# Reading a minibinder's interface with LprC

A tryptophan sits on one strand of LprC, a lipoprotein from Mycobacterium, with two phenylalanines on another strand and a helix nearby. What should a 91-residue helical minibinder offer such a surface?

Target sequence: MTTDILAKTVGADPLDIQSTFVGAICRWQAANPAGLIDITRFWFEQGSLANERKVAEGLKYQIESRSIAGVQSIVMRPNDPNGSCGVASDAAGVVGWWVNPQAPGIDACAQAIKLMELTLSTNS

Starting binder: SDFIEAIIDEALEKLIELAEELSAEELIEEIIDIAEEVLEEYIDDEEIIEEILDEFEPFLPLAKGFFKDNPLMLIHVAINNLKEIIQEINQ

The two are predicted to dock like this:
């Protein structure tokens, strides 16, 4: 995932994106006209979609099963005021994308699903 | 294995209960304390526990920055990272 592709996906200027990488986690902070957006990708080779579902259920997220790029996935909505959304896919362990806007008005699920589509299509 | 899964499941259950009450900032210290407490139940070697915690603890302040108003994501990421570390050391 390049900074340019990520910026286009979330409606941000690539020059306004800051990125940090810590172990299995990549984070970007992007500026969208609606506000700042925190974007996280994780890949846990020892993780599982079942574990992701268990965490989401314990935290009382709304969960929807979905196929993304032919891969078994879940969409997770915490129903927070800013409309955060995550997706997790059963790919070599588990791969996940979270989009956490700092203000309302962003379709975070559409962005997270698109980021996952791009990830699974380029790595499959 | 069953051993690592038991550690992770126990830590997860404890942290989920706290998440309803605590912010991400408050959770950092609790995540470390619970991870140490649960590791001590399953691992007898203090040097192995310390090796796990030495790799785990620096991760948490950075993860907090990622998820500052989302303590549930902090738990999510911390638990999975702990599992990865335990499995790497246990190899």
């Amino acid at each position: 995932m390049t900074t340019d592709i990520l910026a286009k996906t979330v409606g941000a200027d690539p020059l306004d994106i800051q990125s940090t990488f810590v172990g299995a986690i990549c984070r970007w902070q992007a500026a969208n006209p609606a506000g700042l957006i925190d974007i996280t990708r994780f890949w846990f080779e020892q993780g599982s979609l079942a574990n992701e579902r268990k965490v989401a259920e314990g935290l009382k997220y709304q969960i929807e099963s979905r196929s993304i790029a032919g891969v078994q996935s879940i969409v997770m909505r915490p129903n927070d005021p800013n409309g955060s959304c995550g997706v997790a896919s059963d790919a070599a362990g588990v791969v996940g994308w979270w989009v956490n806007p700092q203000a309302p008005g962003i379709d975070a699920c559409a962005q997270a699903i698109k980021l996952m589509e791009l990830t699974l299509s380029t790595n499959s | 294995s069953d051993f690592i899964e038991a550690i992770i499941d126990e830590a997860l259950e404890k942290l989920i209960e706290l998440a309803e009450e605590l912010s991400a900032e408050e959770l950092i210290e609790e995540i470390i304390d619970i991870a140490e407490e649960v590791l001590e139940e399953y691992i007898d070697d203090e040097e192995i526990i310390e090796e796990i915690l030495d790799e785990f603890e620096p991760f948490l302040p950075l993860a907090k920055g990622f998820f500052k108003d989302n303590p549930l994501m902090l738990i999510h990421v911390a638990i999975n990272n702990l599992k990865e570390i335990i499995q790497e050391i246990n190899q």

All structures and effects on binding here come from computation, not experiment. Each design makes one or two swaps in the reference, the best binder so far. The first reference is the starting binder, which has no reliably modelled placement.

## 1. Q87Y

What does Q87Y, in the binder's helix 4, do?

Result: The modelled interface improves, and this design becomes the reference. The binder now settles into position, with Y87 against target Q46. A broad ring may give that loop a better surface to rest on.

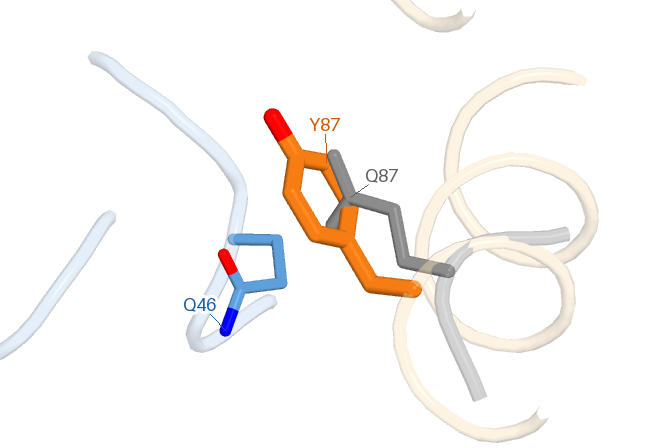
Q87Y beside target Q46, with the old side chain gray, the new one orange and target residues blue. In every panel, a dashed line is a polar contact in that particular model; the description keeps to bonds found in a majority of the models.

## 2. E5Q

Does removing a charge from helix 1 with E5Q matter?

Result: The swap is predicted to be harmless, and the reference stands. E5 only grazes target N51, whereas Q5 hydrogen-bonds to it. Binder F66 loses target I25, perhaps offsetting that gain.

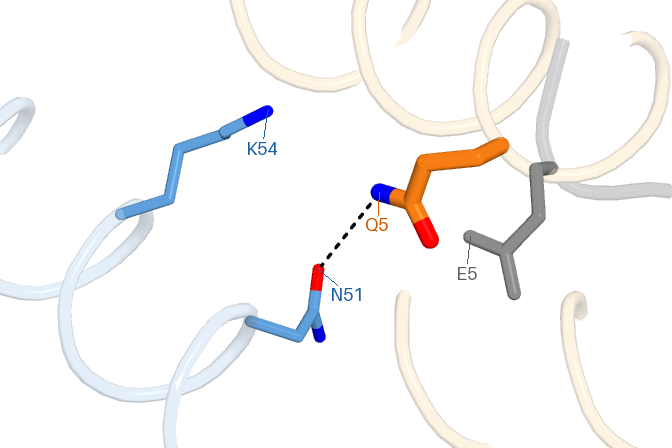
E5Q with target N51 and K54.

## 3. L62R

How does L62R fare in helix 3?

Result: The modelled interface holds level, so leucine stays. Arginine keeps the packing on target V22 and adds a hydrogen bond to the target's F21 backbone. Other contacts come and go without net benefit.

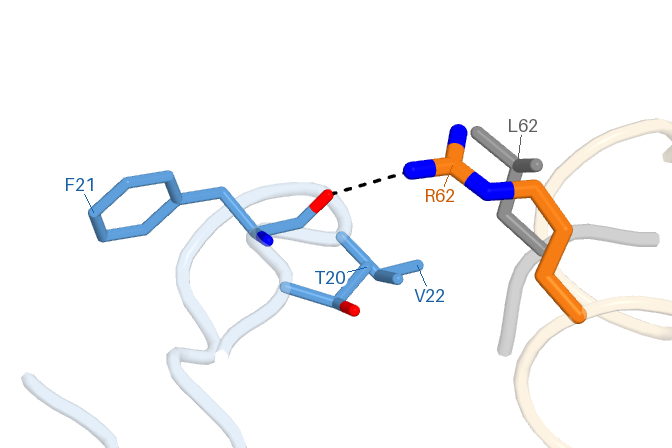
L62R with target T20, F21 and V22.

## 4. F66W/H76S

What follows from F66W/H76S, in helices 3 and 4?

Result: The pair is predicted to be helpful and enters the reference. W66 keeps target T20 and R27 but gives up V22, I25 and a backbone hydrogen bond to R27. S76 preserves histidine's hydrogen bond to target E52 while shedding its packing on F42, E52 and V55.

The binder shifts, and its L12 and E13 reach target K54, the latter through a salt bridge. This reseating may explain the gain, though neither swap can be credited alone.

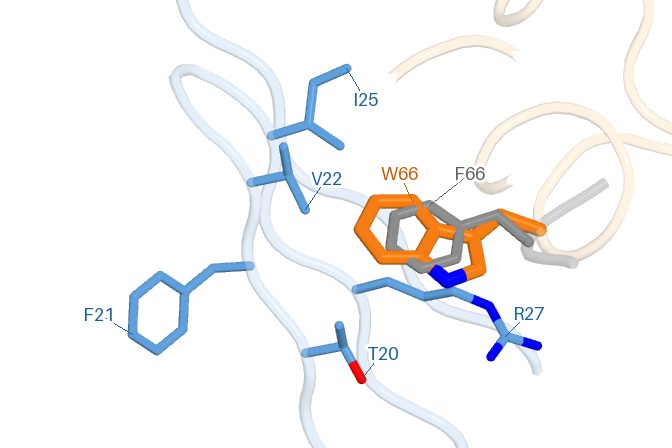
F66W with target T20, V22, I25 and R27.

## 5. M73L

What about M73L, in helix 4?

Result: The swap is predicted to be harmless, and methionine remains. M73 lies against target F42 and W98, while leucine lies against T40 and F42. One greasy contact pattern seems to replace another.

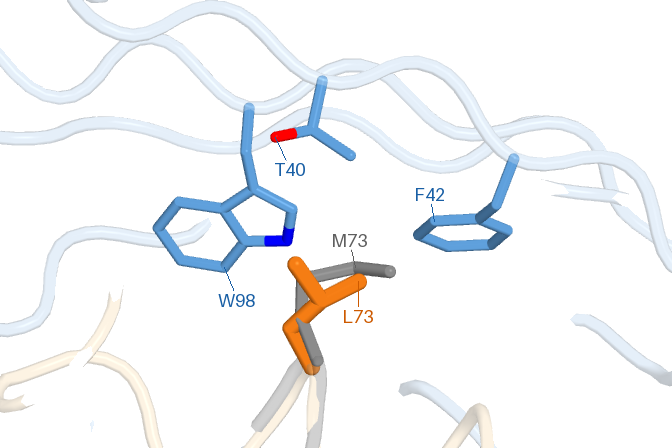
M73L with target T40, F42 and W98.

## 6. N80D

What happens when N80D adds a charge to helix 4?

Result: The modelled interface deteriorates, and N80 stays. Both residues pack on target F44, but aspartate puts a negative charge near target E52, so repulsion is the likely cost. Binder P71 also loses target L59.

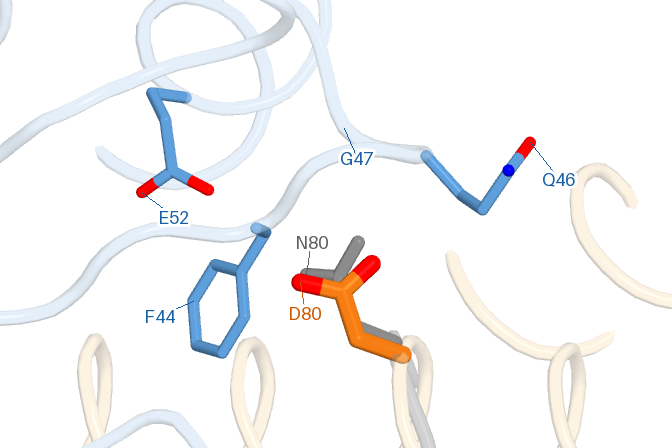
N80D with target F44, Q46 and E52.

## 7. D9R

How does the charge reversal D9R play out in helix 1?

Result: It is predicted to be harmful and is dropped. Either side chain only brushes target K54, but charges act at a distance, and arginine probably repels the lysine that aspartate attracts.

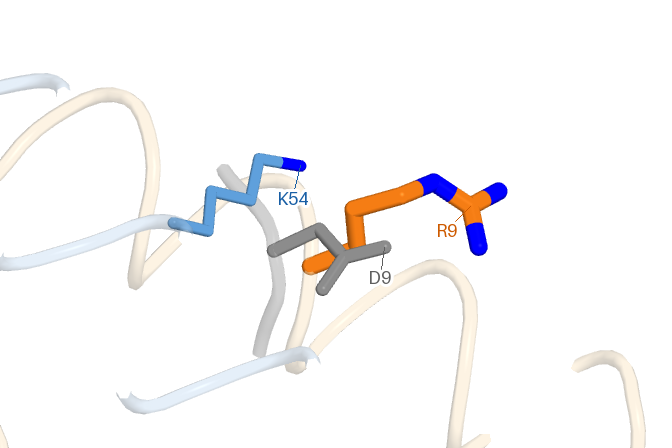
D9R with target K54.

## 8. N70H

Does N70H, in the loop before helix 4, make a difference?

Result: The modelled interface is about unchanged, leaving the reference in place. Asparagine and histidine both rest on target W98, so the ring appears to add little.

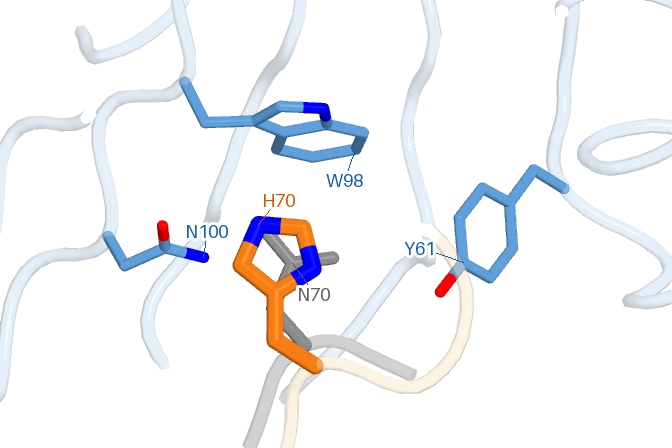
N70H with target Y61, W98 and N100.

## 9. M73F/N80F

What do two new rings in helix 4, M73F/N80F, bring?

Result: The modelled interface deteriorates sharply, and both swaps are discarded. In the reference, M73 meets target F42 and W98, and N80 meets F44. Now the binder has no dependable placement. Crowding is plausible, but either swap could be responsible.

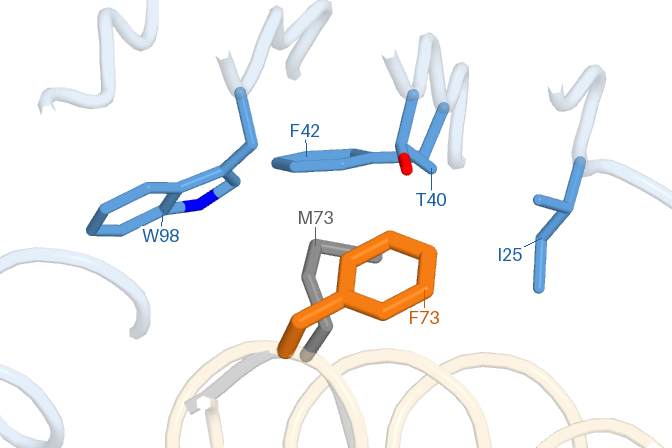
M73F with target T40, F42 and W98.

## 10. E13D/I16V

What comes of shortening two helix 1 side chains with E13D/I16V?

Result: The pair is predicted to be harmless and is not adopted. D13 retains the salt bridge to target K54, though not the packing, and V16 covers target V55 and G58 as isoleucine does. The chemistry survives the trimming.

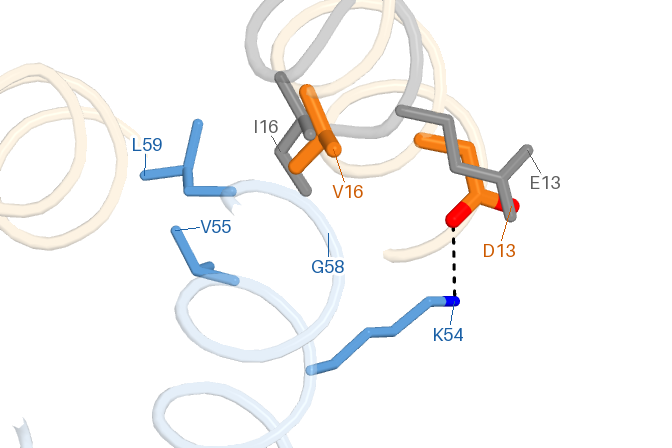
E13D/I16V with target K54, V55 and G58.

## 11. E20K/V77E

And E20K/V77E, in helices 1 and 4?

Result: The modelled interface neither improves nor deteriorates, so the reference continues. K20 gives up the salt bridge to target K60 and merely skims G58. E77 keeps valine's contact with target I25 but loses F44. New packing by binder I16 and K83 may compensate.

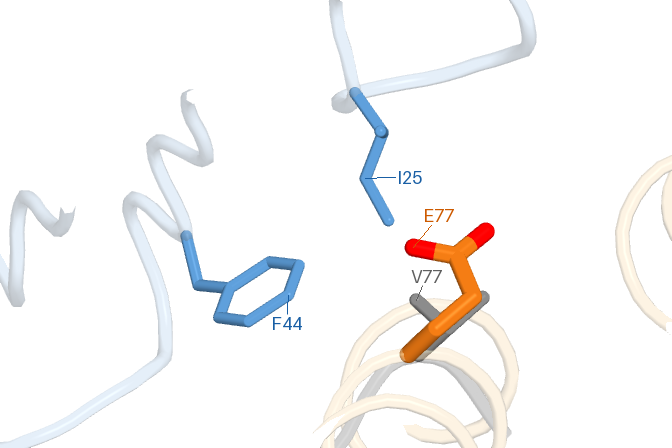
V77E with target I25 and F44.

## 12. S76Q/K83R

How does helix 4 take S76Q/K83R?

Result: The pair is predicted to be harmful and is set aside. Q76 still hydrogen-bonds to target E52 and adds packing on V55. R83 loses lysine's hydrogen bond to the target's Q46 backbone.

The binder shifts, giving up the contacts with target K54 and L59 gained in design 4. A larger residue 76 may undo that seating, but the two swaps cannot be separated.

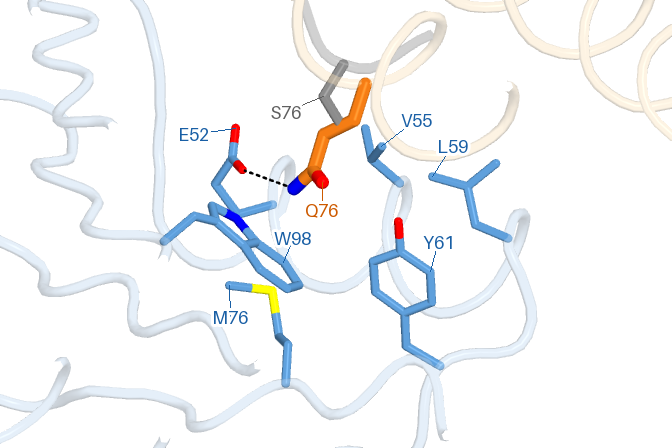
S76Q with target E52, V55 and M76, the old binder laid onto the new pose.

## 13. F59W

What does a larger ring, F59W, do in helix 3?

Result: The swap is predicted to be harmless, and phenylalanine is retained. Both rings lean on target V22, and the extra surface finds no further partner.

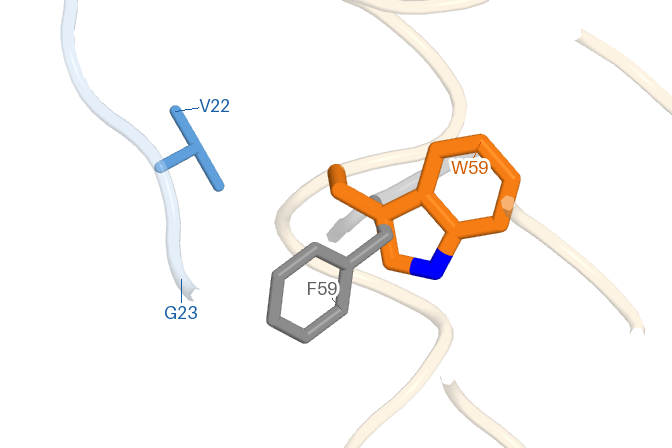
F59W with target V22 and G23.

## 14. D9K

How does D9K fare in helix 1?

Result: The modelled interface deteriorates, so aspartate remains. Lysine, like aspartate, hardly reaches target K54. With both positive replacements faring worse, charge is a likelier cause than shape.

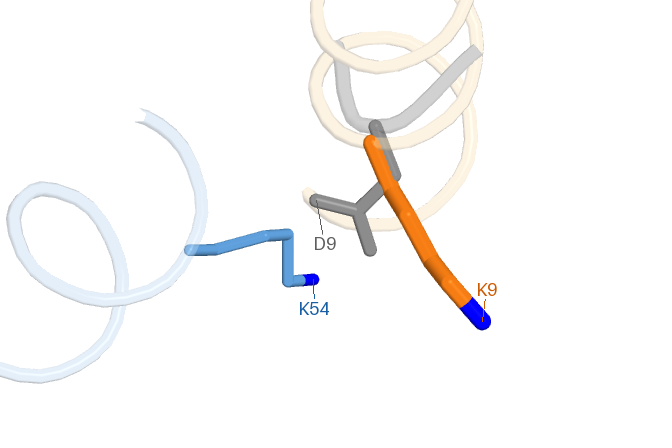
D9K with target K54.

## 15. I75N

What is the effect of the polar swap I75N in helix 4?

Result: It is predicted to be very harmful and is rejected. I75 packs on target V55, whereas with asparagine the binder cannot be placed with confidence. An amide probably suits this greasy spot poorly and may also disturb the binder's own packing.

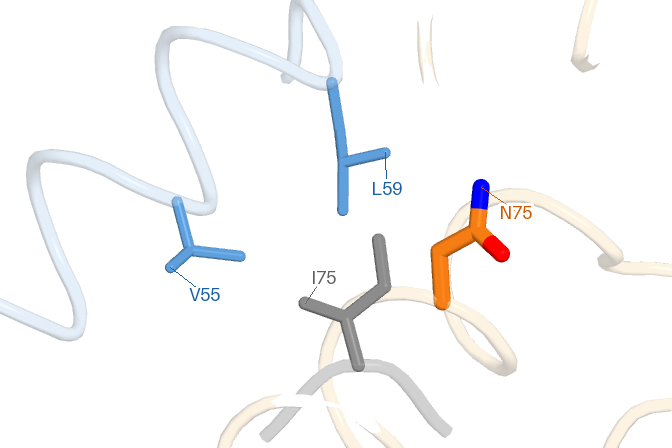
I75N with target V55 and L59.

## 16. K83L

Where does K83L, also in helix 4, leave us?

Result: The modelled interface stays much the same, as does the reference. Leucine only grazes target Q46, losing lysine's hydrogen bond to its backbone. That bond seems dispensable.

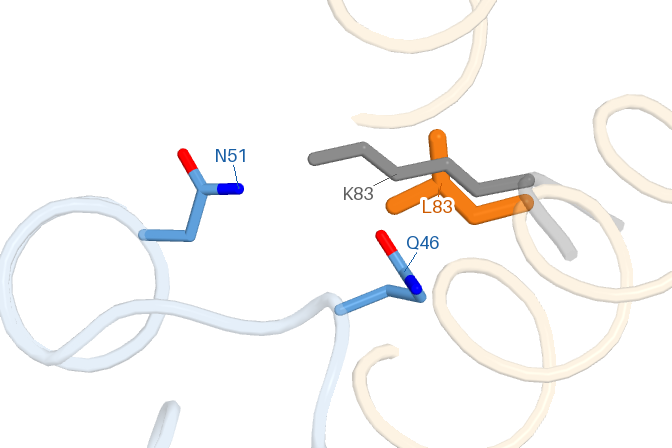
K83L with target Q46 and N51.

## 17. L72Y

What happens with L72Y, near the start of helix 4?

Result: The modelled interface improves greatly, giving a new reference. Leucine packs among target V55, A56, L59, Y61 and W98. Tyrosine keeps them all, reaches target M76, and both packs on and hydrogen-bonds to E52. Its ring seems to fill a hydrophobic pocket while its hydroxyl finds a polar partner.

Binder N80 also gains a hydrogen bond to target E52, and K83 and Y87 pack on Q46, although binder E13 loses its salt bridge.

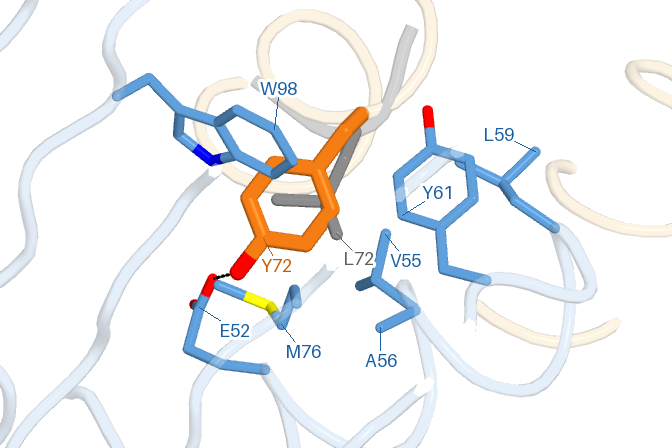
L72Y with target E52, V55, A56, L59, Y61, M76 and W98.

## 18. E84D

Does shortening an acid in helix 4 with E84D matter?

Result: The swap is predicted to be harmful, and glutamate stays. E84 has no consistent target partner and D84 just brushes Q46, so direct contacts explain little. Binder K83 and Y87 lose their packing on target Q46, and W66 loses V22, possibly because aspartate supports a helix less well.

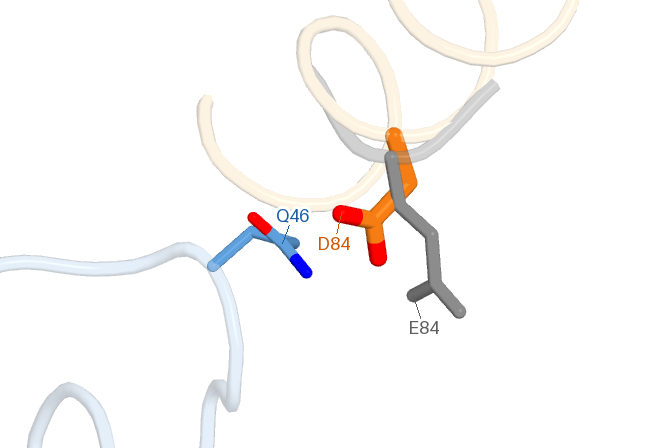
E84D with target Q46.

## 19. M73I

What does M73I do in helix 4?

Result: The modelled interface deteriorates, and methionine is kept. M73 now spans target T40, F42 and W98, but isoleucine misses F42. Leucine kept F42 and was tolerated in an earlier reference, suggesting that this contact matters or that branching next to the backbone fits badly.

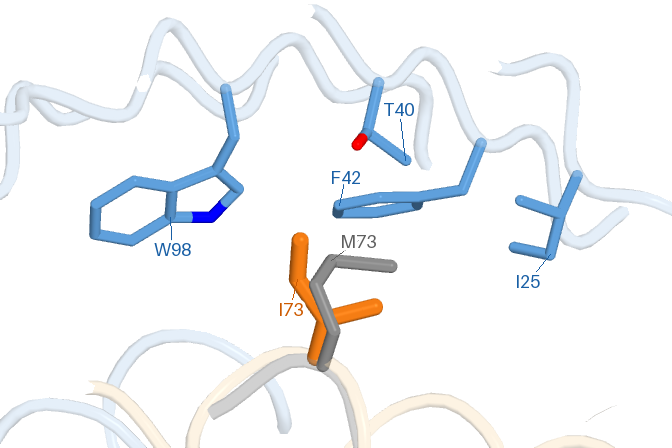
M73I with target T40, F42 and W98.

## The final design

The best binder is design 17, carrying F66W/L72Y/H76S/Q87Y. Its interface is confidently modelled and predicted to be far better than the start's.

Final binder: SDFIEAIIDEALEKLIELAEELSAEELIEEIIDIAEEVLEEYIDDEEIIEEILDEFEPFLPLAKGWFKDNPYMLISVAINNLKEIIYEINQ

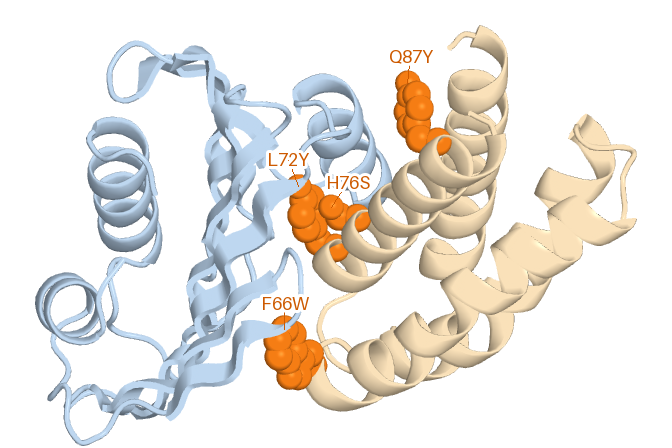
The final complex, with the target pale blue, the binder pale orange and the side chains that differ from the start as orange spheres.

## What does LprC want?

The predictions favor an interface carried mainly by the binder's helix 4. Position 72 prefers tyrosine to leucine, filling the pocket between the target's helix and W98 while bonding to E52. Position 75 wants a hydrophobic side chain against target V55, and 73 suits methionine, which reaches target F42.

Binder S76 and N80 offer target E52 neutral hydrogen-bonding partners, and Y87 rests on target Q46. On the flanks, binder W66 covers target T20, V22, I25 and R27, while binder D9 forms a salt bridge with target K54.

The predictions argue against a positive charge at binder position 9, aspartate at 80 or 84, asparagine at 75 and isoleucine at 73. They also disfavor enlarging 73 and 80 together, or 76 and 83 together. An extra hydrogen bond alone, as at 5 or 62, brings no predicted gain.